Target, the PD(D/E)XK endonuclease domain-containing protein from Salibacterium (possibly a single domain of it): MAHKTAITGEVSELTVDRILLANGWQVSKPVVAEAYDRVVIDPANERRLKAQIKTMRVREDRDGALVIPATKGNGSPYTAEDCDLMIGVLGETIYVTETRGILEYWSDETTASQRWVSMEMPRPAGEMLVH

Starting nanobody, numbered sequentially along the chain: QVQLQESGGGLVQAGGSLRLSCTYSGQTGSIESIGWFRQAPGKERETVATIIVFFNNPQYADAVKGRFTISRDNAKDTVYLEMNSLKPEDTAVYYCASILAKDDGSNRRNWGQGTQVTVSS

Predicted starting complex, target first:
């Protein structure tokens, strides 16, 4: 009955699904458990990419630095063999970065959107968010 | 350790066009993001256009959207800024800058020396 962590993870995955779909990405989920959570297709270039989804952390002790955790249960990092993308969820924003085989991806708050692709739900008619 | 060098700046009349080039060298495989920034006299340096390398995803400031185009040529280790429909308010020193992929969490940009763009009316 320790399913609170499983609910949190599922909420993060559903948040990513919602935001990606609203931004024109295609999203598929493997039927059988894999090292990645989704296969996604980028509408700008039609690249088919395997994505691992993680809930982000905010390091208040480091001026609010943003962290995408990328450590497996056995202590090793997700690698390019496992997935092409790490996707971090922070509230209603997602950040997408290339998997580089490291244990954590972090950025300061002010440059995160210049080094990671950021997405939110699109704004009401009249303006489009640029990711 | 990435070195960046801009070229292509100059004087142009309003409505004209320029193409800026930024050649990068050194540890170039570690570039996570690269792009163009500008600083007009008496103003803060601002983002003009950037590419997140893995996605080849250009992003533009609102003020230049539809007029400027950023692109990369990987064979030449060069990023370009095609500037069209130039206005006097585009007058600035234009800088090329990159963010390297680092495991230590560093977000420090590596900057070029800058190239002057002057748009006369």
């Amino acid at each position: 009955m320790a399913h609170k962590t499983a609910i949190t993870g599922e909420v993060s995955e559903l948040t990513v699904d919602r935001i990606l779909l609203a931004n024109g990405w295609q999203v598929s989920k493997p039927v059988v458990a894999e090292a990645y959570d989704r296969v996604v297709i980028d509408p700008a270039n039609e690249r088919r990419l395997k994505a691992q989804i993680k809930t982000m952390r905010v390091r208040e002790d480091r001026d609010g630095a943003l962290v995408i955790p990328a450590t497996k249960g056995n202590g090793s990092p997700y690698t390019a063999e496992d997935c092409d993308l790490m996707i971090g969820v922070l509230g209603e924003t997602i950040y997408v970065t290339e998997t580089r085989g490291i244990l954590e991806y972090w950025s300061d708050e002010t440059t995160a959107s210049q080094r990671w692709v950021s997405m939110e739900m699109p704004r009401p008619a009249g303006e489009m968010l640029v990711h | 350790q990435v070195q960046l060098q801009e070229s292509g700046g100059g004087l142009v009349q309003a409505g004209g066009s320029l193409r800026l080039s930024c050649t990068y060298s050194g540890q170039t495989g570690s570039i996570e993001s690269i792009g163009w920034f500008r600083q007009a006299p008496g103003k803060e340096r601002e983002t003009v256009a950037t590419i997140i390398v893995f996605f080849n995803n250009p992003q533009y400031a609102d003020a230049v959207k539809g007029r400027f185009t950023i692109s990369r040529d990987n064979a030449k280790d060069t990023v370009y800024l095609e500037m069209n429909s130039l206005k006097p308010e585009d007058t600035a020193v234009y800088y090329c800058a990159s963010i390297l992929a680092k495991d230590d969490g560093s977000n420090r940009r590596n900057w070029g020396q800058g190239t002057q763009v002057t748009v006369s009316s």

The site spans the target's Gln114, Arg115, Trp116 and Val117, an adjoining patch around Leu85 and Val96, and residues from Arg100 to Thr111. The nanobody's CDR2 meets the first two regions through Ile52, Phe54 and Phe55. Glu32 in CDR1 forms salt bridges with the target's Arg100 and Arg115, and CDR3 adds largely polar contacts. All structures and shifts in binding described here are computed, not measured. Changes are always to the nanobody.

## Variant 1: positions 99 and 104

With glycine in place of Ile99 and glutamate in place of Asp104, predicted affinity falls. Glu104 reaches the target's Trp106, but Gly99 gives up a light contact with Gln114. The nanobody's Asp103 also leaves the target's Ile102, and Asn107 loses its hydrogen bond to Arg115. Removing a branched side chain may loosen CDR3, though the two changes cannot be separated.

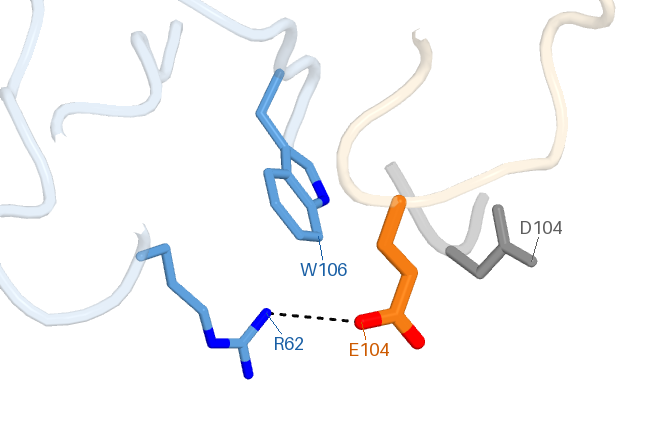
Glutamate in place of Asp104 near target Arg62 and Trp106, with the old side chain gray, the new one orange and target residues blue. Here and below, any dashes link polar atoms that lie close in one sampled model; the description keeps to bonds found in a majority of the models.

## Variant 2: positions 52 and 55

Proline in place of Ile52, together with valine in place of Phe55, has a strongly negative predicted effect. The model can no longer place the nanobody reliably. Ile52 normally lies along target residues Gln114 to Val117, while Phe55 covers Leu85, Val96, Thr97 and Val117. Smaller side chains probably leave this surface poorly filled, and proline may also distort the loop.

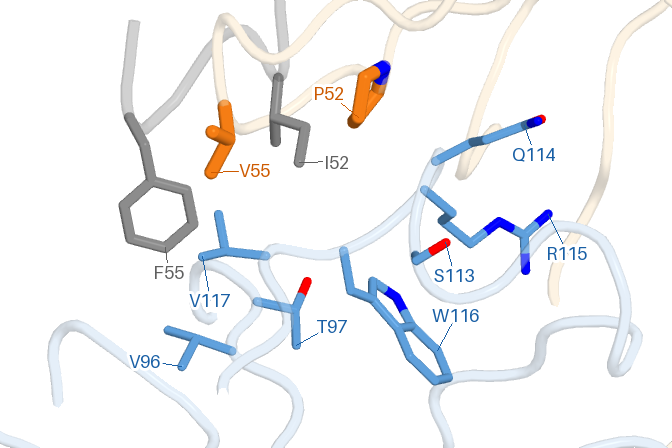
Proline in place of Ile52 and valine in place of Phe55, with target Val96, Thr97 and Ser113 to Val117.

## Variant 3: position 32

Predicted affinity falls with tryptophan in place of Glu32. The ring rests against the target's Arg100, Tyr105 and Arg115, but the salt bridges to the arginines are gone. Aromatic contact appears to be a poor substitute for negative charge here.

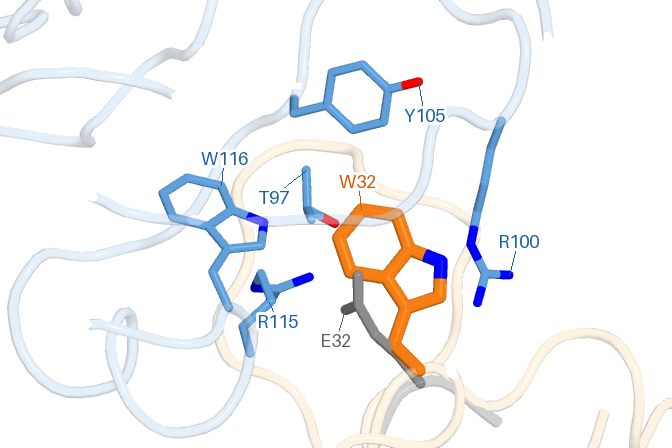
Tryptophan in place of Glu32, with target Arg100, Tyr105 and Arg115.

## Variant 4: positions 104 and 107

Serine in place of Asp104 and arginine in place of Asn107 leave predicted affinity about level. Asn107 hydrogen-bonds to the target's Ser107, Asp108, Thr111 and Arg115, whereas arginine only grazes Asp108. Ser104 meets the target's Trp106, while the nanobody's Asp103 and Ser106 lose their contacts. The asparagine's network may be worth less than it looks, or Ser104 may offset its loss.

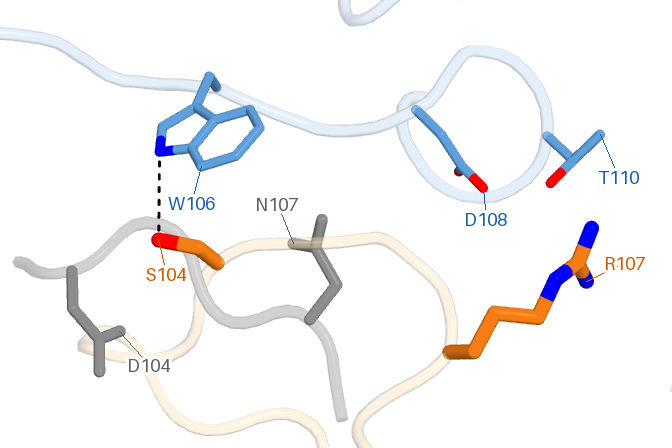
Serine in place of Asp104 and arginine in place of Asn107 near target Trp106 and Asp108, with the old binder laid onto the new pose.

## Variant 5: positions 52 and 106

The predicted effect of threonine in place of Ile52 and isoleucine in place of Ser106 is negative. The smaller, more polar threonine only skims target residues Gln114 to Val117. Ile106 makes no lasting contact, so the backbone hydrogen bond from this position to Arg115 disappears. Either loss could outweigh a new hydrogen bond between Glu32 and the target's Thr97.

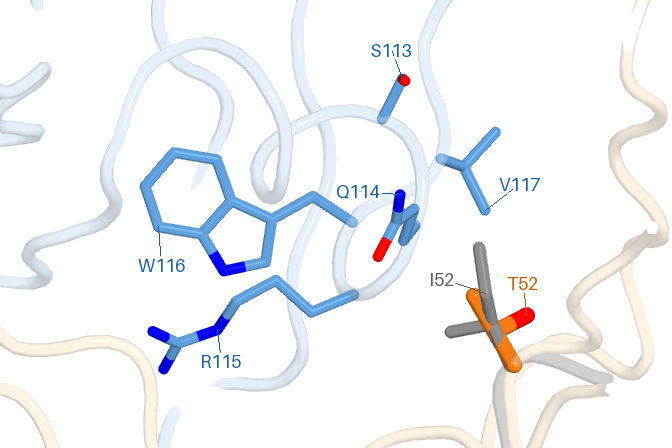
Threonine in place of Ile52, with target Ser113 to Val117.

## Variant 6: positions 57 and 109

With threonine in place of Asn57 and lysine in place of Arg109, predicted affinity is essentially unchanged. Lysine preserves the hydrogen bond to the target's Gln114, suggesting that either long donor serves. Position 57 trades a faint contact with the target's Val117 for one with Asp42. Elsewhere, Ile99 settles against Gln114, while Ile52, Phe55 and Asn107 shed some contact.

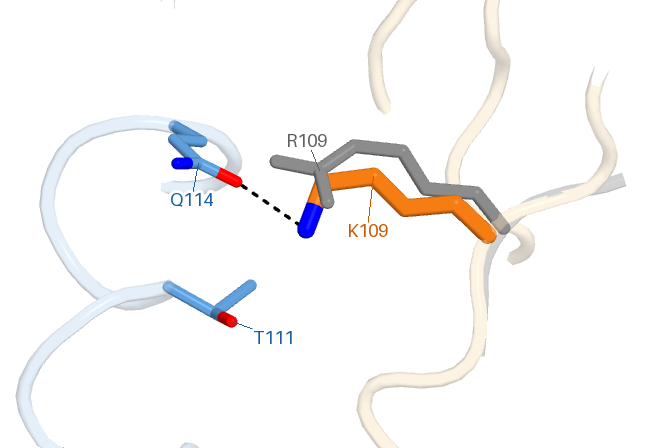
Lysine in place of Arg109, with target Thr111 and Gln114.

## Variant 7: position 57

Aspartate in place of Asn57 has a neutral predicted effect. It sits more closely against the target's Val117, while Asn107 loses hydrogen bonds to Thr111 and Arg115. Position 57 appears to tolerate varied polar side chains. The starting sequence remains the best design so far.

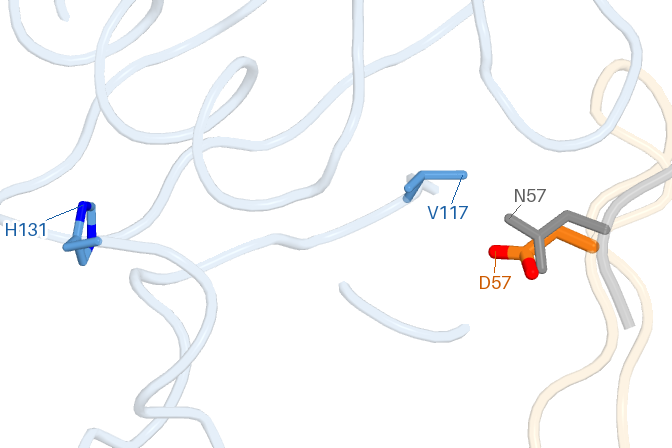
Aspartate in place of Asn57, with target Val117 and His131.

## Variant 8: positions 52 and 106

Leucine in place of Ile52 and alanine in place of Ser106 make predicted affinity fall. Leucine keeps contact with the target's Arg115, Trp116 and Val117 but misses Gln114, so branching may matter as well as hydrophobicity. Ala106 lacks the backbone hydrogen bond to Arg115, and Asn107 loses its bonds to Thr111 and Arg115. The cost cannot be assigned to either change alone.

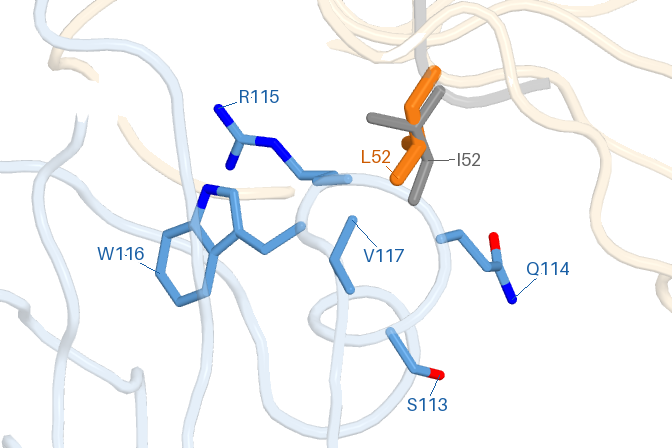
Leucine in place of Ile52, with target Ser113 to Val117.

## Variant 9: position 102

With leucine in place of Lys102, predicted affinity rises, and this variant becomes the best design so far. The lysine lies at the fringe of the target's Arg100 and Arg115, while leucine brushes Arg100 and Ile102. The contacts do not explain the gain, since the nanobody's Thr47, Asp103 and Ser106 all lose interactions. Removing a positive charge near the arginines plausibly relieves repulsion.

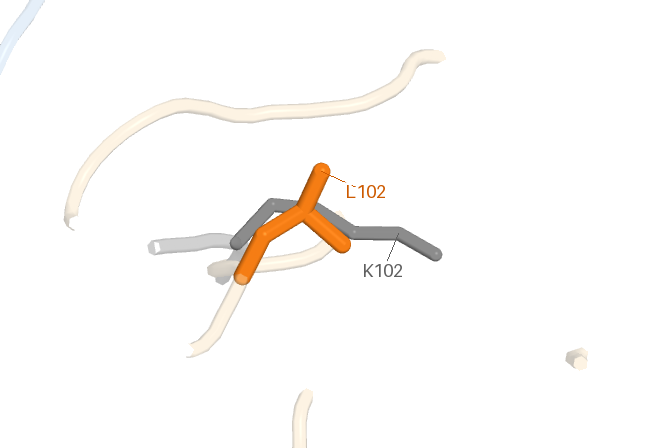
Leucine in place of Lys102, with no target residue close enough to be drawn.

## Variant 10: position 55

Predicted affinity falls sharply with lysine in place of Phe55, and no dependable binding geometry emerges. This single change isolates the importance of Phe55. A flexible, charged side chain is probably ill suited to the largely nonpolar target patch of Leu85, Val96, Thr97 and Val117.

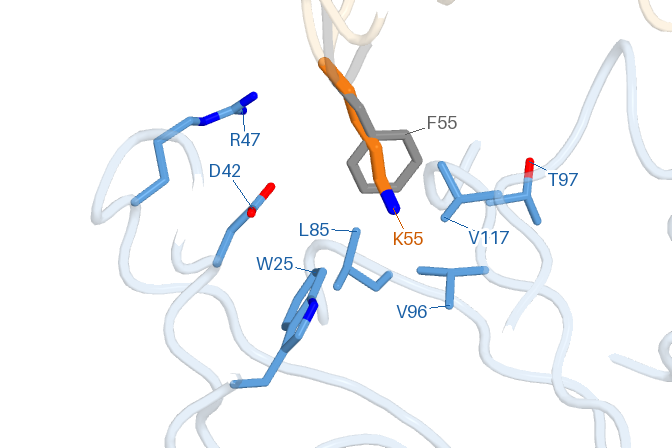
Lysine in place of Phe55, laid onto the earlier design's pose, with target Leu85, Val96, Thr97 and Val117.

## Variant 11: positions 52 and 55

Arginine in place of Ile52 and tyrosine in place of Phe55 have a large negative predicted effect. The nanobody's placement is again uncertain, so explanations are tentative. Arginine would bring bulk and like charge beside the target's Arg115, and tyrosine would add a hydroxyl to the nonpolar patch. Whether tyrosine alone is tolerated is unknown.

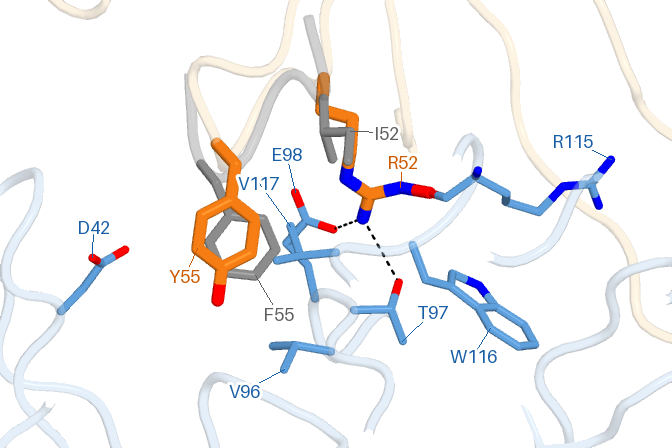
Arginine in place of Ile52 and tyrosine in place of Phe55, with target Val96 to Glu98 and Arg115 to Val117.

## Variant 12: positions 57 and 106

Lysine in place of Asn57 and glycine in place of Ser106 have a positive predicted effect, and both join Leu102 in the best design so far. Lys57 lies against the target's Val117, which asparagine only grazes. Position 106 exchanges contact with the target's Trp106 for a restored backbone hydrogen bond to Arg115. Glycine may let the loop approach more closely, though either change could supply the gain.

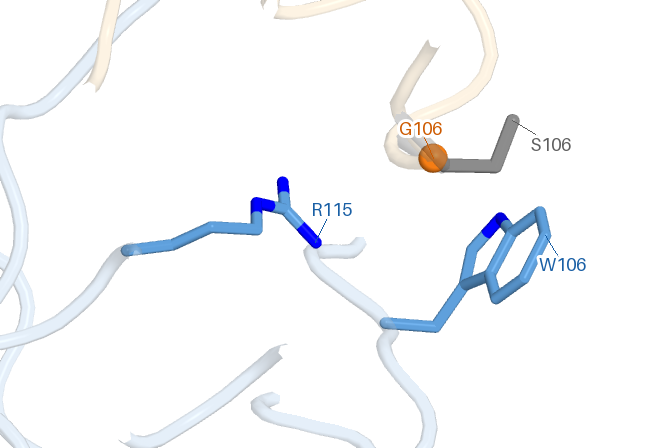
Glycine in place of Ser106, with target Trp106 and Arg115.

## Variant 13: positions 58 and 107

Predicted affinity rises with leucine in place of Pro58 and glycine in place of Asn107, and both are carried forward. Neither residue at position 58 holds a contact with the target, and glycine touches the target's Arg115 less than asparagine does. The one new contact is between Asp104 and the target's Trp106. The benefit may be indirect, with added backbone freedom helping one or both loops to settle.

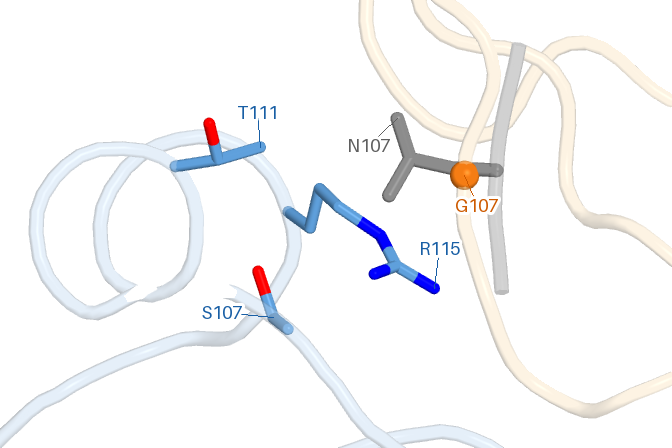
Glycine in place of Asn107, with target Ser107, Thr111 and Arg115.

## Variant 14: position 105

With asparagine in place of Gly105, predicted affinity falls steeply. The glycine's backbone hydrogen-bonds to the target's Arg115 and to the backbone of Trp106, whereas asparagine merely grazes Trp106. The nanobody's Leu102 and Gly106 also lose backbone bonds, to Arg100 and Arg115 respectively. New contacts from Glu32, Thr47 and Phe54 do not compensate. A side chain here probably prevents CDR3 from adopting its close-fitting shape.

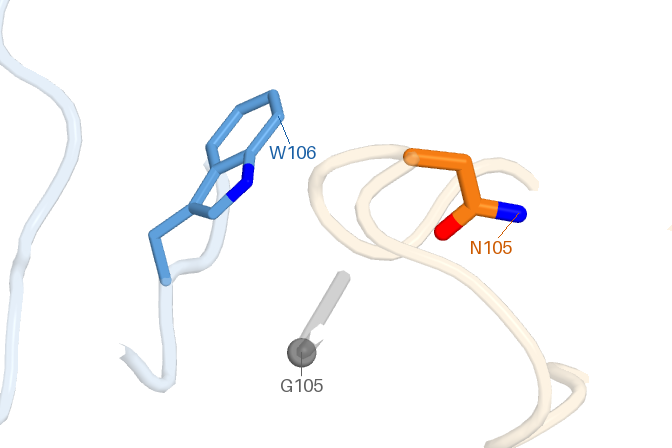
Asparagine in place of Gly105 near target Trp106, with the old binder laid onto the new pose.

## Variant 15: position 32

The predicted effect of aspartate in place of Glu32 is negative. The salt bridge to the target's Arg115 survives, but Ile52 loses contact with Arg115 and Trp116, and Gln59 loses its hydrogen bond to the target's Ser113 backbone. The shorter side chain may keep its charge pairing only by shifting the nanobody.

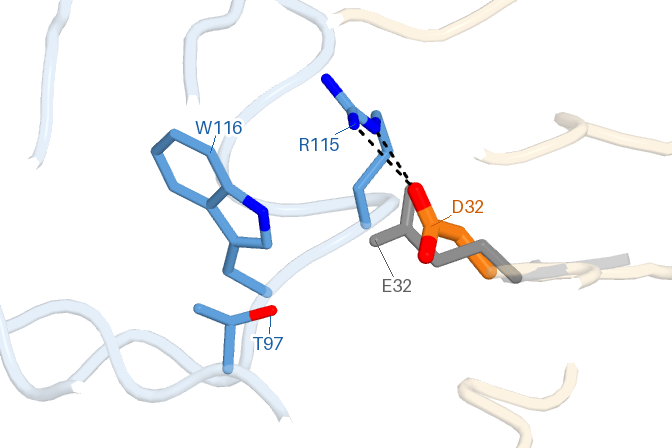
Aspartate in place of Glu32, with target Thr97, Arg115 and Trp116.

## Final design and design preferences

The best design overall is variant 13: QVQLQESGGGLVQAGGSLRLSCTYSGQTGSIESIGWFRQAPGKERETVATIIVFFNKLQYADAVKGRFTISRDNAKDTVYLEMNSLKPEDTAVYYCASILALDDGGGRRNWGQGTQVTVSS

It carries Lys57, Leu58, Leu102, Gly106 and Gly107. Its predicted affinity is far above that of the starting nanobody, and its interface is modelled with confidence.

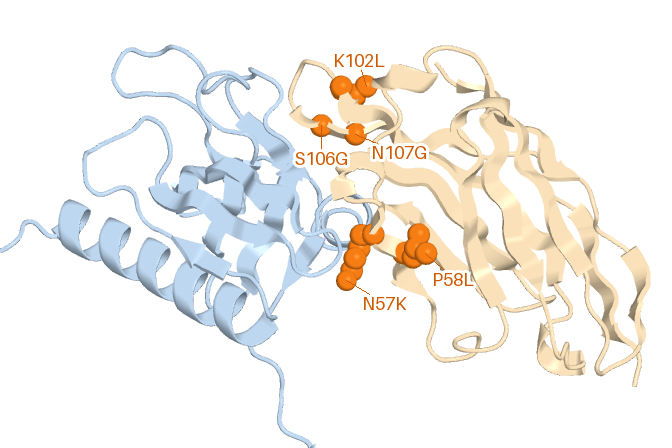
The final complex, with the target pale blue, the binder pale orange and side chains that differ from the start as orange spheres.

The predictions favor a hydrophobic CDR2 core, with Phe55 on the target's Leu85 and Val96 patch and Ile52 along Gln114 to Val117. Every variant that replaces either residue fares worse, although Ile52 is never changed alone. Phe54, which meets the target's Arg47, Leu85 and Glu98, is untested. At position 32, glutamate offers both the charge and the reach to pair with the target's Arg115.

In CDR3, the predictions favor backbone hydrogen bonds to the target's Arg100, Trp106 and Arg115. These come from an uncharged leucine at position 102, a glycine at 105 that is costly to replace, and a glycine at 106. Position 107 can also be glycine, position 57 accepts several polar residues, and position 109 can reach the target's Gln114 with arginine or lysine. The main things to avoid are charge in the CDR2 core, positive charge at position 102, a shortened or missing acid at 32, and a side chain at 105.